Interviewer: This site on adenylate kinase from Corynebacterium glutamicum mixes greasy side chains, charged groups and exposed loop backbone. How does a 67-residue minibinder accommodate all three?

The target is: MRLVLLGPPGAGKGTQAAILSEKLGIPHISTGDLFRANIGEGTPLGIEAKQYIDAGKLVPTDVTARMVASRLAESDAAEGFLLDGFPRTVEQADILANLLSEAGQTLDGVVNYQVSEDVVVERMLSRGRADDNEETIRTRLGVYRDETAPLIDHYGDKIINIEAEGEVEEINARTLKALGK

The starting binder is: QEELEKLAKQYWAAKTVKEKLKYARKLVDELVKIQSKIHKDKELKGEEDIEDFKEYWDYVIAELKKQ

A model of the two together, with the target as the first chain:
Amino acid sequence: MRLVLLGPPGAGKGTQAAILSEKLGIPHISTGDLFRANIGEGTPLGIEAKQYIDAGKLVPTDVTARMVASRLAESDAAEGFLLDGFPRTVEQADILANLLSEAGQTLDGVVNYQVSEDVVVERMLSRGRADDNEETIRTRLGVYRDETAPLIDHYGDKIINIEAEGEVEEINARTLKALGK
Amino acid sequence: QEELEKLAKQYWAAKTVKEKLKYARKLVDELVKIQSKIHKDKELKGEEDIEDFKEYWDYVIAELKKQ
């Protein structure tokens, strides 16, 4: 299975991704992890990304897309993956579709974890940085929602909406059932 | 963008963990502002990977707190 994971900060997406990766036997590929790994290992892409980050410059999407392309070409991702953090925009979704199409592949689904803002705010205030406040958290959630809405529209019927409130295992069971597993 | 470059310079010039944390947190806050502005204005092409950039600085903050 080739899946994309969507969900706001505080939705528990990483926890679900780890469980899904184990149960489905496919790697969880996170762009955050890719940046950290490439930078820490000093790969050519890591060196390029770090030059932007250290200078306080925005990393171009081409750098991220190349990190994703390189990772998807590895043998453990050949039969499927859980992709997290890419795409975040319709432009990136088109890049991903082109990458898969060149390999004769397509996405099987886009899992969209849904959680109320109030639940996320409560969770992040209890576990976030000491200087986080409700206004800052709600601003981040608003940015996420507005950024993601066009992407959800783009994917259409590939979207699999999962209620991400409740126990970790209940959420995981809903996800597997929706995937026909 | 110019504010991000200024904050990055201040981060690298800082000599204490406390000062590094101060500037790293300001970097994250500025990235949230830019992310919101890009969504409304679309002046920055390619929709730069602001979230991964922000997550990297969040990781830096977490590592600094361990010191």
């Amino acid at each position: 299975m080739r899946l994309v994971l969507l969900g706001p900060p505080g939705a528990g997406k990483g926890t679900q991704a780890a469980i899904l990766s184990e149960k489905l036997g496919i790697p969880h590929i996170s762009t955050g992890d890719l940046f950290r790994a490439n930078i820490g290992e000093g790969t050519p892409l890591g060196i390029e990304a770090k030059q932007y980050i250290d200078a306080g410059k925005l990393v171009p999407t081409d750098v991220t897309a190349r990190m994703v392309a390189s990772r998807l070409a590895e043998s453990d991702a050949a039969e499927g993956f859980l992709l997290d953090g890419f795409p975040r925009t319709v432009e990136q979704a088109d890049i991903l579709a082109n990458l898969l199409s060149e390999a004769g592949q397509t996405l099987d689904g886009v899992v969209n974890y849904q959680v109320s803002e109030d639940v996320v705010v409560e969770r992040m205030l209890s576990r976030g940085r000491a200087d986080d406040n409700e206004e800052t958290i709600r601003t981040r959630l608003g940015v996420y929602r507005d950024e993601t809405a066009p992407l959800i529209d783009h994917y259409g019927d590939k979207i699999i909406n999962i209620e991400a409130e409740g126990e970790v295992e209940e959420i995981n069971a809903r996800t597997l059932k929706a995937l026909g597993k | 963008q110019e504010e991000l470059e200024k904050l990055a310079k201040q981060y690298w010039a800082a000599k204490t963990v406390k000062e590094k944390l101060k500037y790293a947190r300001k970097l994250v806050d500025e990235l949230v502002k830019i992310q919101s502005k890009i969504h409304k204005d679309k002046e920055l092409k390619g929709e730069e990977d602001i979230e991964d950039f922000k997550e990297y600085w969040d990781y830096v903050i977490a590592e600094l707190k361990k010191q």

Designer: We can compare variants, each made from the current lead. All structures and outcomes here are computed, not measured.

Interviewer: How would binding shift if the binder took on W57->V?

Designer: It would likely weaken. In binder helix 3, W57 rests against target I53, whereas valine leaves the binder without a reliable pose. Presumably the shorter side chain cannot cover that hydrophobic surface. The starting design stays.

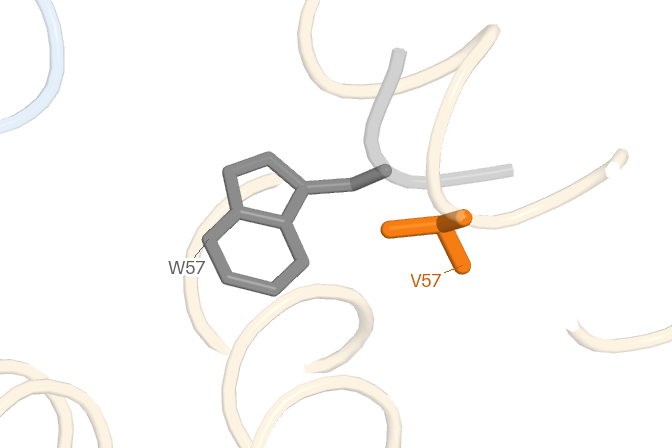
W57->V, with the old binder overlaid on the new pose, the old side chain gray and the new orange; target residues, blue elsewhere, are too distant to appear. Dashes in these pictures mark polar contacts in a single prediction; the text counts only contacts that most of the models share.

Interviewer: Imagine a version differing only by F53->Q. How would its affinity compare?

Designer: Far higher, by prediction, so it becomes the current lead. The helix 3 phenylalanine lies against target I53, G56, K57 and L58. Glutamine touches target I53 and V59 and hydrogen-bonds to the backbone of K57 and V59. Binder D52 also gains a bond to target G32's backbone. A slimmer side chain may fit better beside this loop.

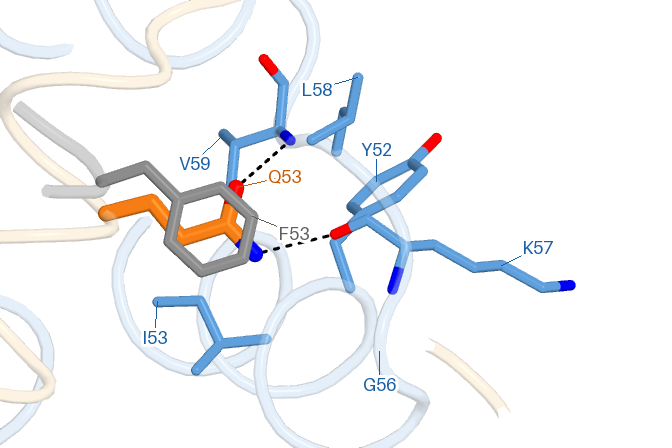
F53->Q beside target I53, K57, L58 and V59.

Interviewer: Is a variant with D52->N and W57->Q going to bind worse?

Designer: Yes, far worse in the predictions, so neither is kept. Binder D52 had a salt bridge to target R88, hydrogen bonds to T31 and G32, and contact with F35, while binder W57 covered target I53. Now no dependable pose emerges, and the blame cannot be divided.

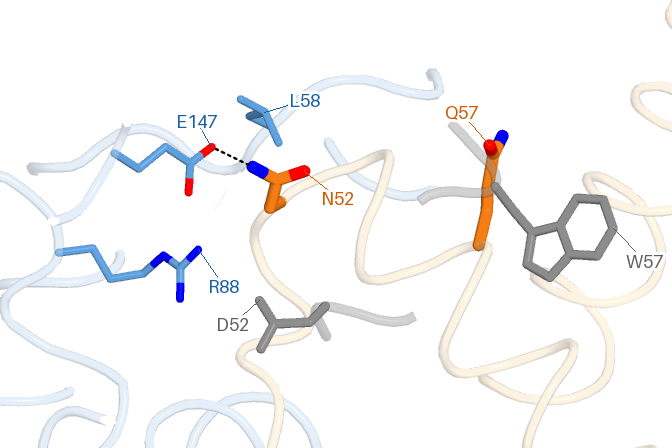
D52->N and W57->Q, with the old binder overlaid on the new pose, near target L58, R88 and E147.

Interviewer: What would Q1->M with E47->K do to binding?

Designer: It would probably not shift, and the current lead stands. Binder residue 1 goes from grazing target G56 to touching K57 and L58. In the binder's loop, residue 47 trades a backbone hydrogen bond with target T61 for a salt bridge with E91. Gains and losses may cancel.

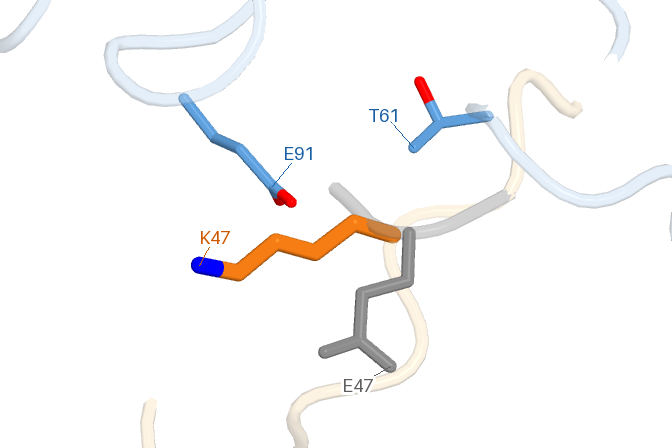
E47->K beside target T61 and E91.

Interviewer: Picture H39->V, D49->E and Y59->L together. How does affinity compare?

Designer: It is predicted to be far lower, so all are dropped. The pose shifts, moving residue 39 of binder helix 2 from target V143 and E147 to T139 and R140. Binder loop residue 49 loses its hydrogen bonds to target V59 and T64 and its salt bridge to R88. Binder L59 still meets target R36. Glutamate's extra carbon may upset the loop's fit, though this trial doesn't isolate it.

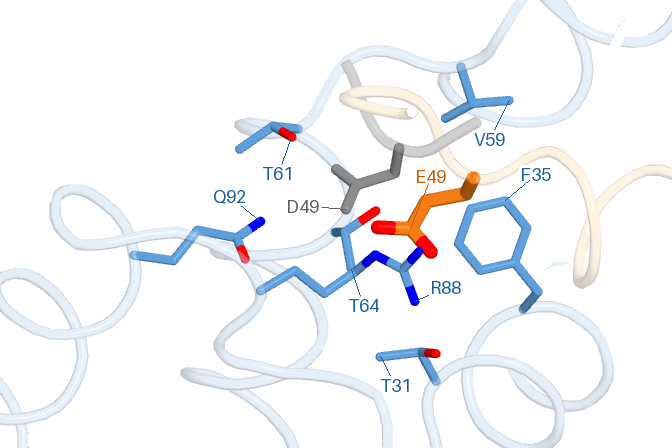
D49->E among target F35, V59, T64 and R88.

Interviewer: Will E48->M with Q53->M bind worse?

Designer: Yes, that is the prediction, and neither carries forward. Binder residue 48 touches target L58 either way. M53 spreads over the target loop much as phenylalanine did, without glutamine's backbone bonds. More hydrophobic contact does not seem sufficient here, although either change could be responsible.

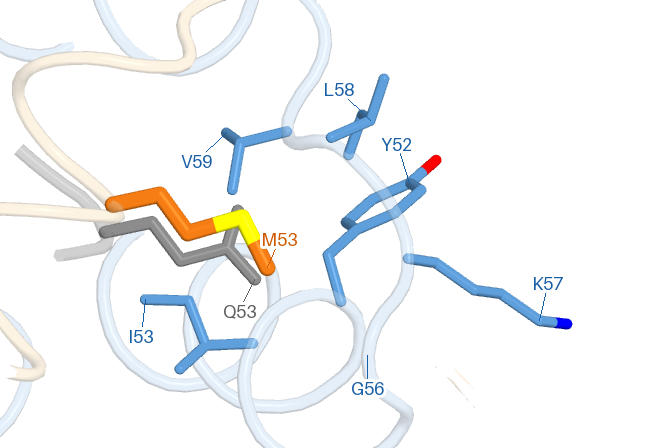
Q53->M against target I53, G56, K57, L58 and V59.

Interviewer: How would binding respond to E5->D, W12->H and D49->M?

Designer: It would likely weaken greatly, so the current lead holds. In binder helix 1, residue 5 loses its backbone bond to target G56 and its contact with K57, while H12 keeps tryptophan's hold on target D54 and adds a hydrogen bond. Binder M49 retains the backbone bond to target V59 but cannot replace aspartate's polar links to T64 and R88, a plausible part of the cost.

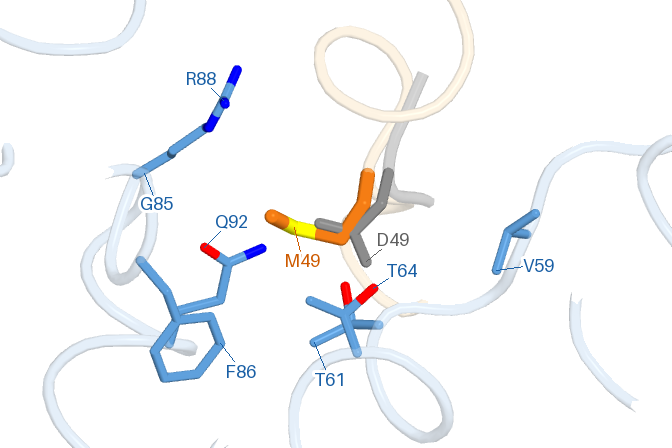
D49->M among target V59, T64, R88 and Q92.

Interviewer: Suppose the only difference is Q53->V. Where does affinity land?

Designer: Roughly unchanged, as modelled, so glutamine stays. Valine keeps the contacts with target I53 and V59 without the hydrogen bonds, which suggests those bonds are dispensable. Considering phenylalanine and methionine too, I infer that this position favors a fit that avoids crowding the target loop.

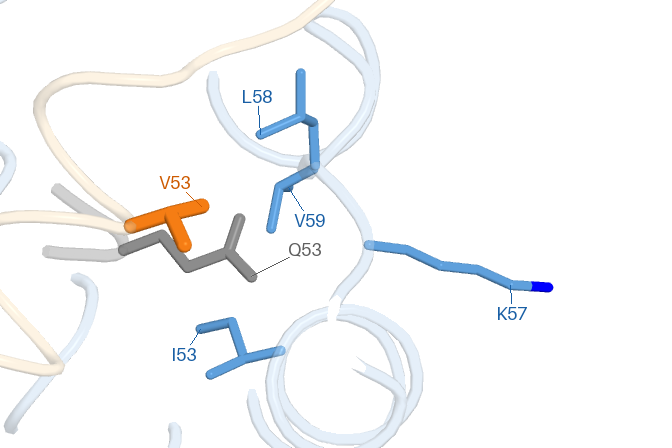
Q53->V beside target I53, K57, L58 and V59.

Interviewer: Does combining Q1->V, E47->Q and E55->K make binding worse?

Designer: Yes, it is expected to, and they are set aside. Binder residue 1 loses a glancing contact, and residue 47 exchanges its backbone bond with target T61 for contact with L58. Binder E55 only brushed target G32, but lysine puts a positive charge near R88. That repulsion may contribute, as may the lost backbone bond between binder D49 and target V59.

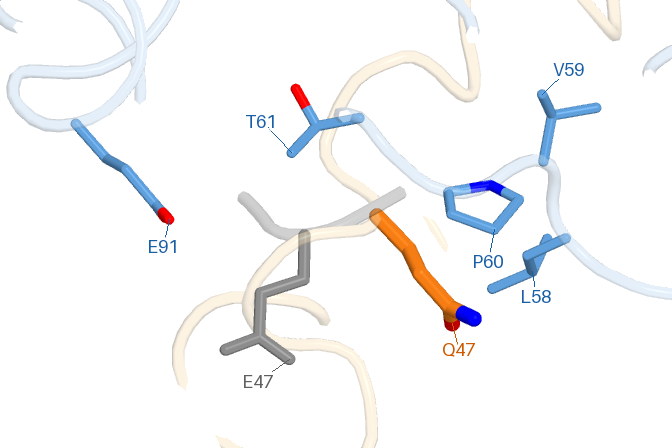
E47->Q near target L58, T61 and E91.

Interviewer: Which way would binding move with L4->W, K45->S and D52->Y?

Designer: It would probably weaken sharply, so none is retained. Binder L4 had touched target G56, binder K45 was peripheral, and binder D52 sat among target T31, F35 and R88. The variant has no trustworthy pose. Tyrosine may be too bulky there, but the accompanying changes cloud that reading.

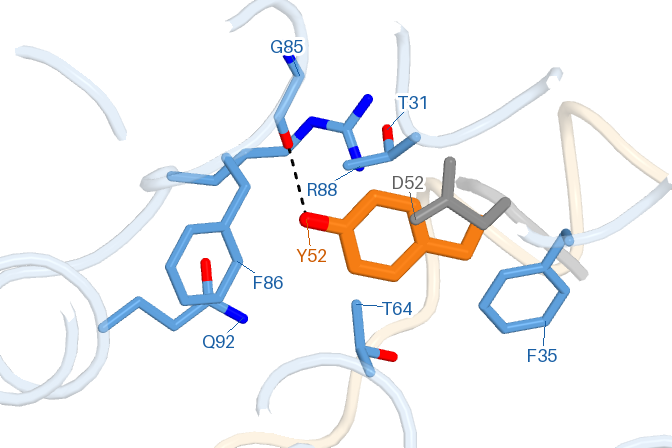
D52->Y among target T31, F35, T64 and R88.

Interviewer: Imagine E5->Y alongside Y59->D. How would affinity compare?

Designer: Predicted affinity is lower, and the current lead remains. Binder Y5 only skims target A55 and G56, giving up glutamate's backbone bond and its contact with target K57. Binder D59 replaces aromatic packing against target R36 with a salt bridge. Pairing charges means shedding water, so it need not pay.

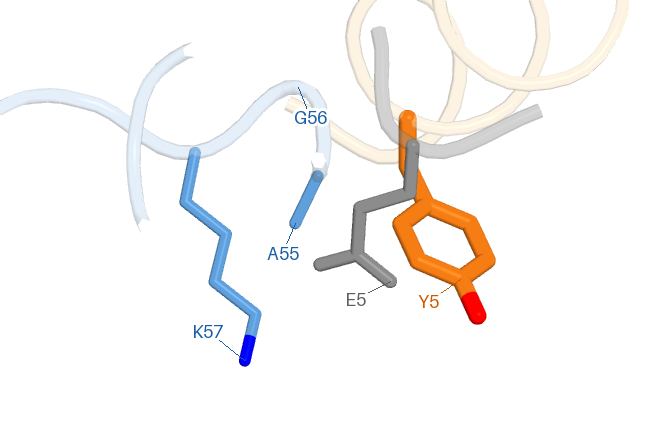
E5->Y beside target A55, G56 and K57.

Interviewer: Is G46->H with Y56->D going to bind worse?

Designer: Yes, far worse by computation, so both are discarded. Binder G46 lay lightly near target T61, and binder Y56 covered target I39 and I53. Afterwards the binder cannot be placed with confidence. A charge would suit those isoleucines poorly, and losing glycine could also strain the binder's loop.

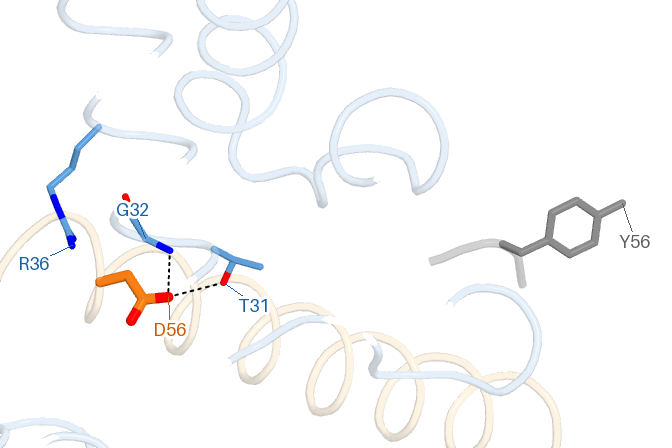
Y56->D, with the old binder overlaid on the new pose, near target T31, G32 and R36.

Interviewer: How would binding shift with R25->K, E48->Y and D58->E?

Designer: It would probably strengthen, and all three enter the current lead. Binder residue 25 has no consistent contact in either form. Where binder E48 touched target L58, tyrosine also reaches V59 and has a backbone hydrogen bond to T61. Binder residue 58 switches its salt bridge from target R129 to R140. Broader coverage of the target loop may help, but the credit belongs to the set.

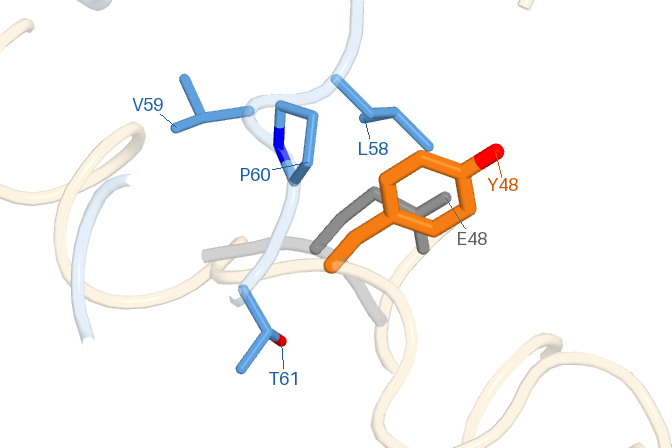
E48->Y along target L58, V59, P60 and T61.

Interviewer: Take a version with E47->K and D52->A. How does its affinity compare?

Designer: It is predicted to be higher, so both carry forward. Binder K47 keeps the backbone bond to target T61, adds another, and removes a like-charge encounter with E91. Binder A52 keeps contact with target F35 but surrenders the bonds to T31, G32 and R88. Perhaps burying aspartate cost as much as those bonds returned. E47->K made little difference earlier in other company, so neither change can claim the gain alone.

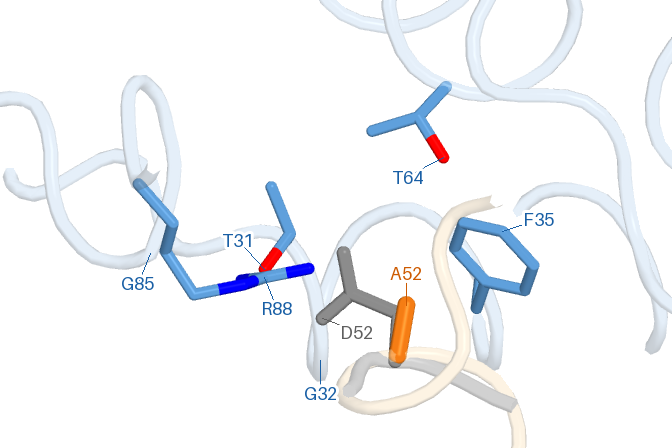
D52->A among target T31, G32, F35 and R88.

Interviewer: Which design ranks best overall?

Designer: The one carrying R25->K, E47->K, E48->Y, D52->A, F53->Q and D58->E. It is predicted to bind far better than the start, with a confidently modelled interface.

Its sequence is: QEELEKLAKQYWAAKTVKEKLKYAKKLVDELVKIQSKIHKDKELKGKYDIEAQKEYWEYVIAELKKQ

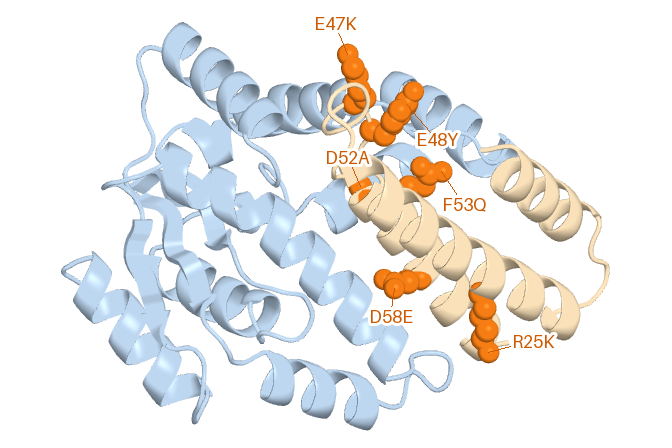
The final complex, with the target pale blue, the binder pale orange and side chains that differ from the start as orange spheres.

Interviewer: So what does this target want from a binder?

Designer: The predictions favor an interface carried by binder helix 3 and the loop before it. The clearest evidence supports glutamine or valine at binder position 53, against target I53 and V59, and tryptophan over valine at binder position 57.

Combined changes suggest the rest. In the binder's loop, they favor tyrosine at 48 over target L58, aspartate at 49 for target T64 and R88, and backbone bonds to target V59 and T61. In helix 3, they favor a small residue at 52 beside target F35, and aromatics at 56 and 59 over target I39, I53 and R36. Avoid bulk at binder positions 52 and 53, acids in place of those aromatics, and positive charge near target R88.